# Designing an antibody against an acyl carrier protein

The acyl carrier protein from Streptomyces poses a chemical problem: its surface mixes acidic side chains, which are costly to take out of water, with nonpolar ones, which favor burial. The binder that must cope with both is an antibody Fv.

Target sequence: MTKGQPGGSSGRAAGEEQGTMAGAVYEKLVKILDETFGVEVEMIRAEATLSALELDSLAVAELAAMVQDEFGIKMSSADVGKGSTLAEVAAVIDAKMMSVAVAGS

Starting design: VH: EVKLEESGGGLVQPGGSMKLSCVASGIKLRRYIASWVRQSPEKGLEWVAEIRHKKRGSATHYAASVKGRFTISRDDSKSSVYLQMNNLRPEDTGIYYCTTNKFTPGRFKYWGQGTSLTVSS VL: DIVLTQSPASLAVSLGQRATISCRASESLQKYGHDLLNWFQQRPGQPPKLLIYAASTLQSGVPARFSGSGSGTDFSLNIHPMEEDDTAMYFCQQSLSYPFTFGGGTKLEIK

Predicted structure:
Amino acid sequence: MTKGQPGGSSGRAAGEEQGTMAGAVYEKLVKILDETFGVEVEMIRAEATLSALELDSLAVAELAAMVQDEFGIKMSSADVGKGSTLAEVAAVIDAKMMSVAVAGS
Amino acid sequence: EVKLEESGGGLVQPGGSMKLSCVASGIKLRRYIASWVRQSPEKGLEWVAEIRHKKRGSATHYAASVKGRFTISRDDSKSSVYLQMNNLRPEDTGIYYCTTNKFTPGRFKYWGQGTSLTVSS
Amino acid sequence: DIVLTQSPASLAVSLGQRATISCRASESLQKYGHDLLNWFQQRPGQPPKLLIYAASTLQSGVPARFSGSGSGTDFSLNIHPMEEDDTAMYFCQQSLSYPFTFGGGTKLEIK
Repeated sequence: MTKGQPGGSSGRAAGEEQGTMAGAVYEKLVKILDETFGVEVEMIRAEATLSALELDSLAVAELAAMVQDEFGIKMSSADVGKGSTLAEVAAVIDAKMMSVAVAGS
Repeated sequence: EVKLEESGGGLVQPGGSMKLSCVASGIKLRRYIASWVRQSPEKGLEWVAEIRHKKRGSATHYAASVKGRFTISRDDSKSSVYLQMNNLRPEDTGIYYCTTNKFTPGRFKYWGQGTSLTVSS
Repeated sequence: DIVLTQSPASLAVSLGQRATISCRASESLQKYGHDLLNWFQQRPGQPPKLLIYAASTLQSGVPARFSGSGSGTDFSLNIHPMEEDDTAMYFCQQSLSYPFTFGGGTKLEIK
């Protein structure tokens, strides 16, 4: 039985291009959580909060620092907290990357 | 209850070698950062080495004073962390603590009781 | 290397009174809105025990009479009220950058 990922990036075929950018950001975020933080891969889901992955506030700060370095963006404690879902974190990253691209010369 | 138990310390001559072991219980060590911290009257508390969780070869970091002489390693199937110490010097004398924390480097949450190393002729 | 300077080296405090221990860092310990400064207690014959992380966050299981404050380069550990069990060495430690470094310690005693 083959089950596609329902509604992960939601939208039509045209939306897949934007979902691919969000998907690429999400994939890198998953890689950081898996490889650097040692989060069990089966616990890593778009709807999971950082606290559900057992990250405390200091661990979240370290994650923000790594995201800042990985994506070349500014991350602060206002952008991500223990209550943030992985989908929300990815959306913040994507929005900041889009803002940098627009402002770029 | 989390318990870390170090062993393998003792008396050794300068230039000698020693291997310390740390056995963890009450946690799944594979999800933890492990470190060695030593303590002496002369130098106080000193971080020595760190090994990240097993994924991608378990990244390691060392204090400058031990780099090239000490090797930290882990065997998660035995719930164990090791410190291989070569070319020992008198300034390596101290109590060696095993310490672990889950996500954040340098936050030493769990500590063992320590094992004593004396490097003296 | 980040140098942590503790003061005083020794402190005697009466039961029920306030003990204050200072830690000064050679450079700012702030990263992304957090101060990466930790406090440890070491009772005689025991390993260090984590009391406070991120300058002011109380570690689970630590009594509320312990508190931490400060930011940037200047930090304090406060113990109020002082109890007999608080006789120990206290160390600050930074986790901003390798090598992670400790302060020289403060010996706290009952007056």

All structures and binding outcomes here are computed, not measured. Numbering runs sequentially along each chain rather than following an antibody scheme. Each variant is made from the working design, the best so far, and compared with it.

## 1. Heavy-chain K102Y and R107Y

Both residues lie in CDR-H3, with unknown contacts because the starting design cannot be placed reliably on the target. Which is predicted to bind more tightly, the variant or the start?

Result: The start, which remains the working design. The variant also lacks a dependable pose, so contacts cannot explain the decline.

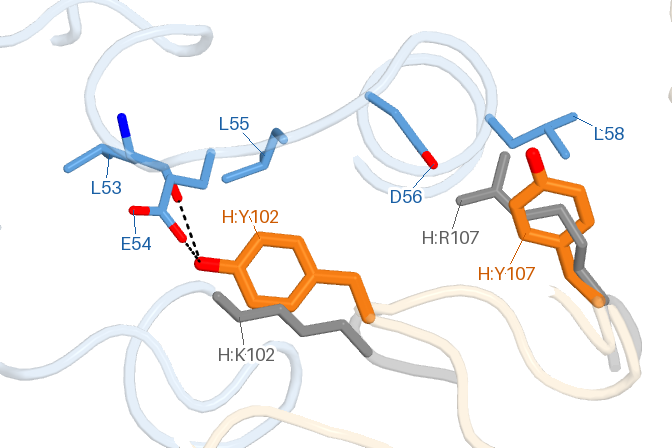
Heavy-chain K102Y and R107Y, with old side chains gray, new ones orange, and target residues, including E54, D56 and L58, blue. Here and below, any dashes link polar atoms that lie close in one sampled model; the text goes by what most predictions agree on, which may be fewer bonds.

## 2. Heavy-chain F103H and T104P

These CDR-H3 neighbors likewise have no known contacts. Would dropping this variant mean missing a better binder?

Result: Yes, predicted binding improves, and both replacements are kept. Heavy-chain H103 hydrogen-bonds to the target's T36 backbone and rests against its F37 and E62. The proline makes no consistent contact but may stiffen the loop; their contributions cannot be separated.

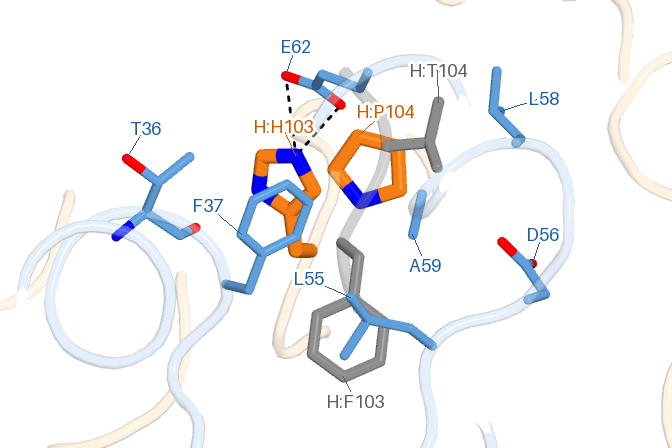
Heavy-chain F103H and T104P with target T36, F37, L58 and E62.

## 3. Heavy-chain H103Y and P104Y

Tyrosines replace that proline and the histidine contacting target T36, F37 and E62. Does this weaken or strengthen the association?

Result: It weakens the modelled association, and the working design stands. The pose becomes uncertain again, perhaps because two bulky rings fit poorly here.

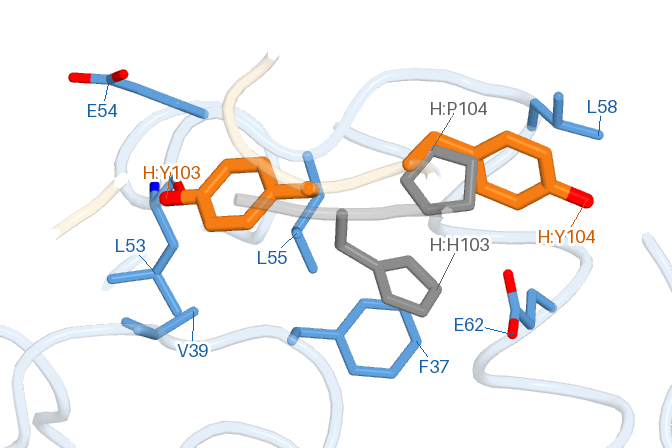
Heavy-chain H103Y and P104Y with target F37, L58 and E62.

## 4. Heavy-chain R31E and light-chain Y32P

The CDR-H1 arginine forms salt bridges with target D34 and E40, while the CDR-L1 tyrosine lies against target A61, E62 and A65. With these replacements, would binding get stronger?

Result: No, it is predicted to weaken greatly, and neither is kept. No reliable pose remains. Charge repulsion and the loss of the ring are both plausible causes.

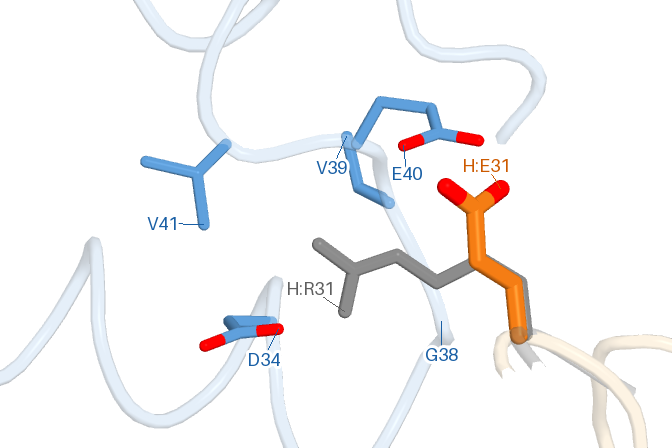
Heavy-chain R31E, laid onto the earlier design's pose, with target D34, G38 and E40.

## 5. Heavy-chain H53R and light-chain S95G

The CDR-H2 histidine touches target E35 and hydrogen-bonds to its backbone; the CDR-L3 serine has no regular target partner. Which binds more tightly, the variant or the working design?

Result: The variant, by a large predicted margin, so both replacements carry forward. Heavy-chain R53 bonds to the backbone of both target E35 and T36, suggesting that arginine's reach and multiple hydrogen-bond donors suit this helix end. Light-chain Y32 also gains contact with target L58, although some contacts elsewhere disappear. The glycine may contribute indirectly.

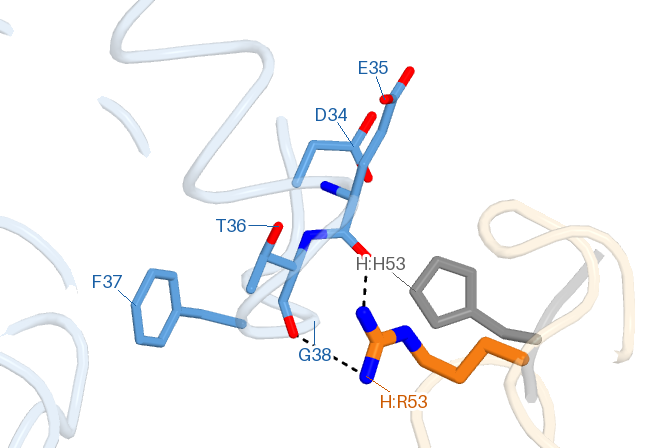
Heavy-chain H53R with target E35, T36 and G38.

## 6. Heavy-chain R30N and light-chain Y32F

This CDR-H1 arginine pairs with target E40, and the tyrosine covers target L58, A61, E62 and A65. Would skipping this variant mean missing a better binder?

Result: No, predicted binding is about the same, and the working design stays. Phenylalanine covers the same residues, so the hydroxyl appears dispensable. The arginine's salt bridge is lost, possibly offset by a new bond from heavy-chain R31 to the target's D34 backbone.

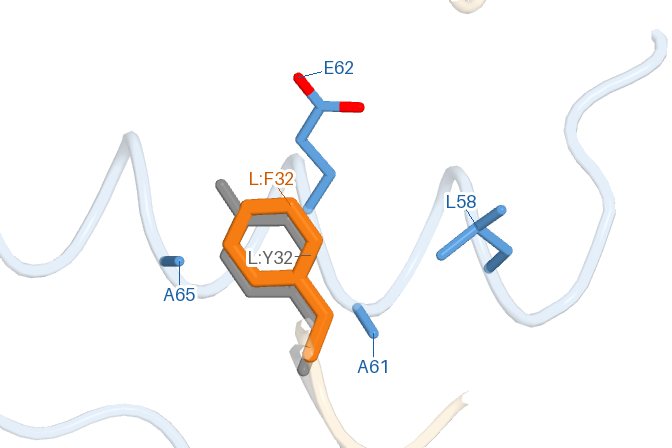
Light-chain Y32F with target L58, A61, E62 and A65.

## 7. Heavy-chain K109E and light-chain H34F

The CDR-H3 lysine makes no lasting target contact. The CDR-L1 histidine hydrogen-bonds to target S57 and touches target L58. Does the variant weaken or strengthen the association?

Result: It sharply weakens the computed association and is discarded. Phenylalanine adds contact with target A61 but cannot make the hydrogen bond. That loss may matter, as may long-range repulsion between the new glutamate and the acidic target.

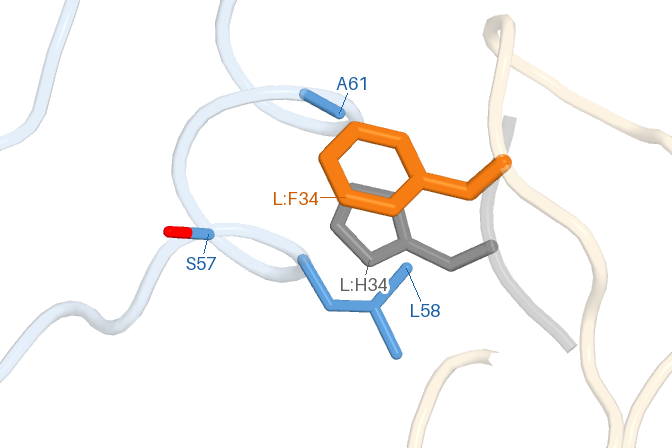
Light-chain H34F with target S57, L58 and A61.

## 8. Heavy-chain R56Q and light-chain D35S

The CDR-H2 arginine leans on target E35 and hydrogen-bonds to target T36; the CDR-L1 aspartate has no stable target contact. If the binder carried these replacements, would binding get stronger?

Result: Yes, predicted binding strengthens, and both are kept. Glutamine only grazes the target, but heavy-chain R31 gains a hydrogen bond to the target's D34 backbone, and light-chain Y53 gains one to target D56. Although the serine finds no partner, removing a negative charge may ease repulsion.

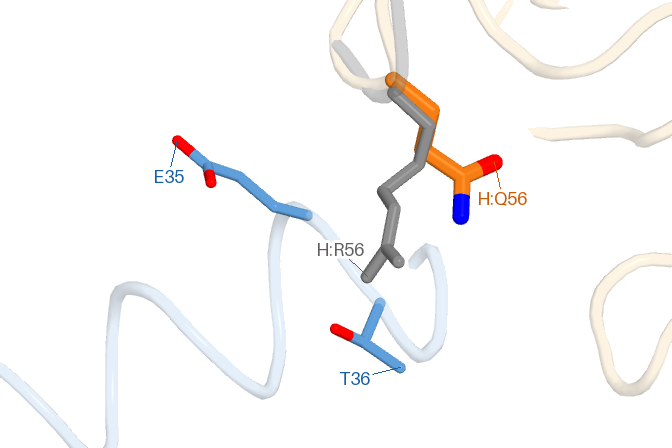
Heavy-chain R56Q with target E35 and T36.

## 9. Light-chain Y53H and T57D

The framework tyrosine touches and hydrogen-bonds to target D56, while the CDR-L2 threonine has no consistent contact. Is the variant or the working design the tighter binder?

Result: The variant is predicted to be tighter and becomes the working design. Histidine preserves the tyrosine's interactions, and aspartate just brushes target S57. These contacts do not explain the gain.

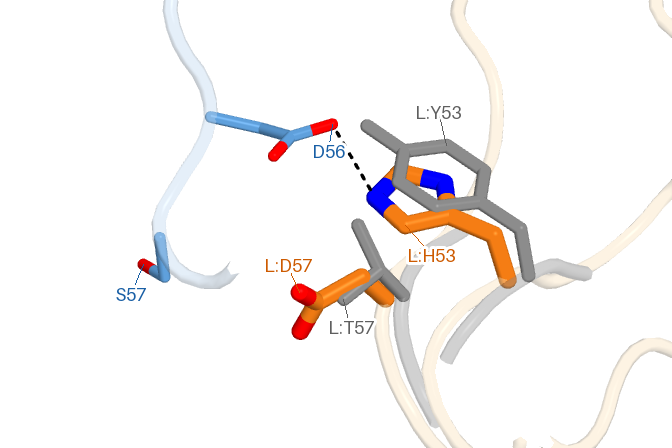
Light-chain Y53H and T57D with target D56 and S57.

## 10. Heavy-chain R53L and light-chain Y32I

The arginine bonds to the target backbone at E35 and T36, and the tyrosine spans target L58, A61, E62 and A65. Would leaving this variant out cost a better binder?

Result: No, expected binding declines, so it is dropped. Leucine cannot make those bonds, isoleucine retains only target A65, and heavy-chain H103 loses its hydrogen bonds. Any of these losses could contribute.

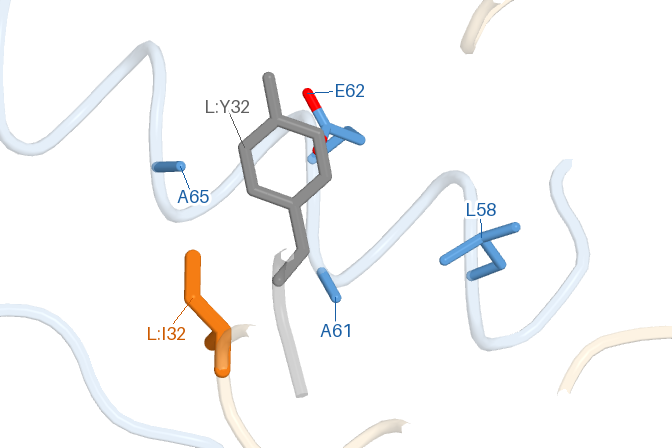
Light-chain Y32I with target L58, A61, E62 and A65.

## 11. Heavy-chain Q56L and light-chain Y32N

The glutamine skims target E35 and T36, while the tyrosine lies along the target helix from L58 to A65. Is the association weakened or strengthened?

Result: It is predicted to weaken, and neither replacement stays. Both new side chains scarcely reach the target. Since the glutamine made little contact anyway, losing the ring seems the likelier cause.

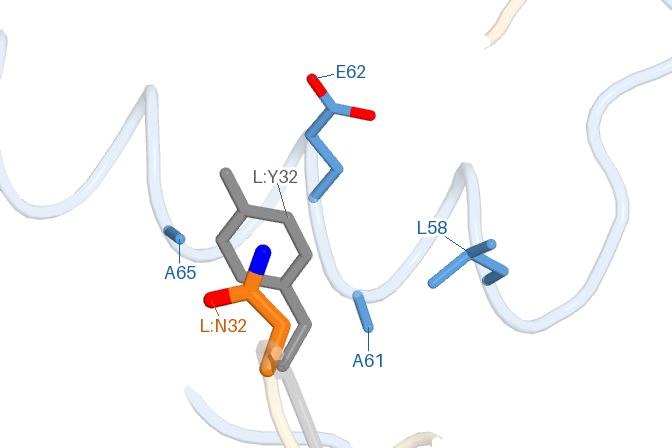
Light-chain Y32N with target L58, A61, E62 and A65.

## 12. Heavy-chain P104L and light-chain A54S

The proline lightly touches target L58; the CDR-L2 alanine has no persistent contact. Would these replacements make binding stronger?

Result: No, modelled binding weakens, leaving the working design unchanged. Leucine gains contact with target L58, A59 and E62, and serine grazes target L58. However, heavy-chain H103 trades its backbone bond at target T36 for bonds at target F37 and E54. Proline may help hold that histidine in a better position.

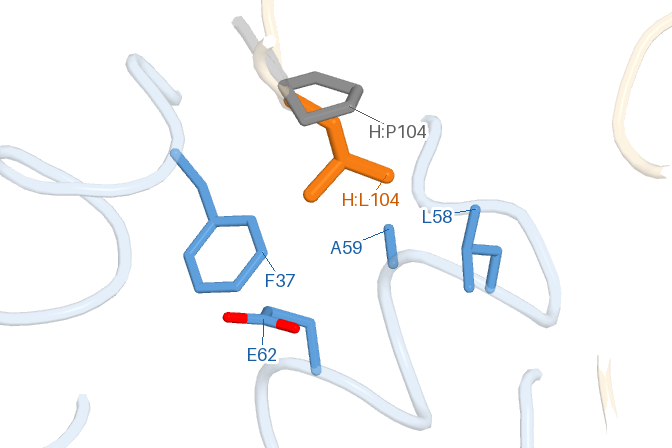
Heavy-chain P104L with target F37, L58, A59 and E62.

## 13. Heavy-chain H103L and light-chain Y32R

The histidine hydrogen-bonds to the target's T36 backbone and E62, and the tyrosine covers its usual helical patch. Which binds more tightly, this variant or the working design?

Result: The working design, by a wide predicted margin, so it stays. Leucine still touches target T36 and F37 but makes neither bond, and arginine rests only on target A65. Added positive charge apparently cannot make up for these losses.

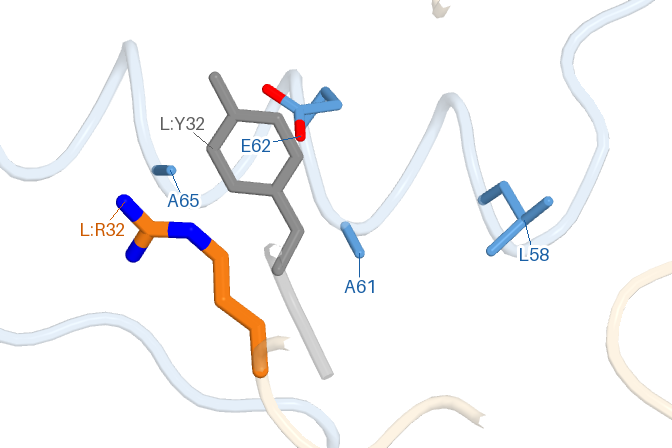
Light-chain Y32R with target L58, A61, E62 and A65.

## 14. Heavy-chain R31N and R107L

The first arginine holds target D34 through a salt bridge and a backbone hydrogen bond; the second pairs with target D56. Would dropping this variant mean missing a better binder?

Result: No, predicted binding falls steeply, and it is set aside. Asparagine only skims target G38 and E40, and leucine has no steady partner. Losing the salt bridges is the likely cause, though their separate shares are unknown.

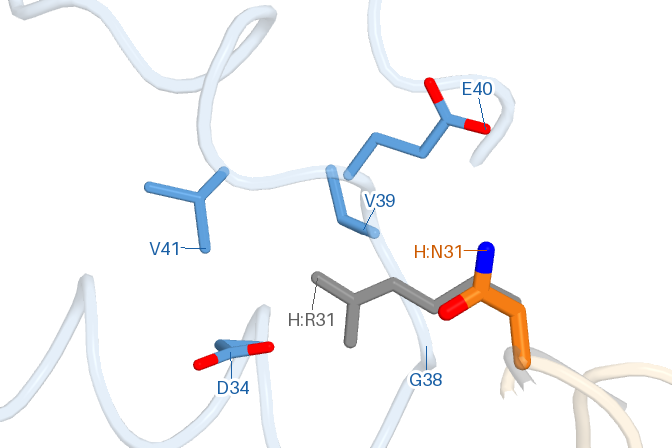
Heavy-chain R31N with target D34, G38 and E40.

## 15. Heavy-chain R53N and H103Y

Both old residues bond to the target's T36 backbone; the arginine also bonds to its E35 backbone, and the histidine to its E62. Does the variant weaken or strengthen the association?

Result: It greatly weakens the predicted association and is not kept. Asparagine retains only the bond to target E35, while tyrosine touches the histidine's former partners without hydrogen-bonding. Filling the space seems insufficient here.

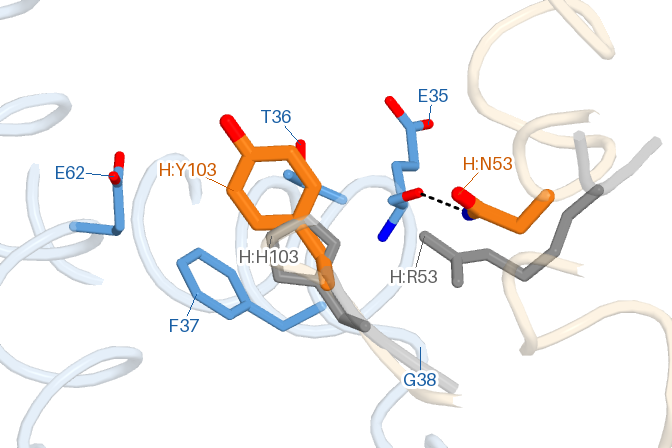
Heavy-chain R53N and H103Y with target E35, T36, F37 and E62.

## What this target wants

The best design is variant 9, predicted to bind far better than the start and with a confidently modelled interface. It carries heavy-chain H53R, R56Q, F103H and T104P, and light-chain D35S, Y53H, T57D and S95G.

Final design: VH: EVKLEESGGGLVQPGGSMKLSCVASGIKLRRYIASWVRQSPEKGLEWVAEIRRKKQGSATHYAASVKGRFTISRDDSKSSVYLQMNNLRPEDTGIYYCTTNKHPPGRFKYWGQGTSLTVSS VL: DIVLTQSPASLAVSLGQRATISCRASESLQKYGHSLLNWFQQRPGQPPKLLIHAASDLQSGVPARFSGSGSGTDFSLNIHPMEEDDTAMYFCQQGLSYPFTFGGGTKLEIK

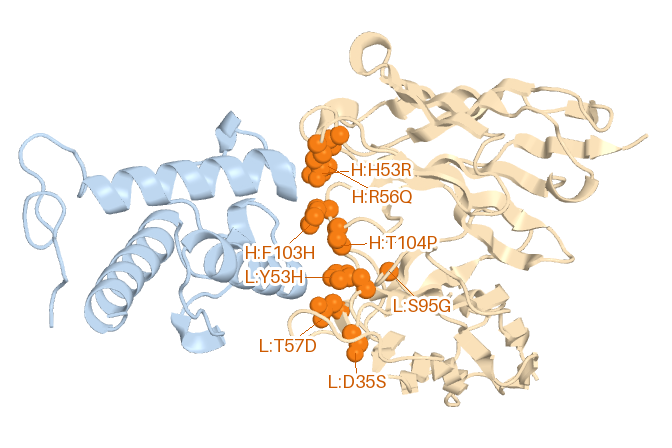
The final complex, with the target pale blue, the binder pale orange, and side chains that differ from the start as orange spheres.

Because replacements come in pairs, preferences at single positions are inferences. The predictions favor hydrogen-bond donors facing the target backbone at E35 and T36: arginine at heavy-chain 53 and histidine at heavy-chain 103, with proline beside the histidine. They also favor an aromatic ring, tyrosine or phenylalanine, at light-chain 32 over target L58, A61, E62 and A65.

Around this core, the predictions favor arginines at heavy-chain 31 and 107 for target D34 and D56, and histidines at light-chain 34 and 53 beside target S57 and D56. They disfavor reversing the heavy chain's positive charges, trading the central donors for nonpolar bulk, and replacing the light-chain 32 ring with a nonaromatic side chain. Net charge alone is a poor guide, since one predicted improvement removes an arginine and another adds an aspartate.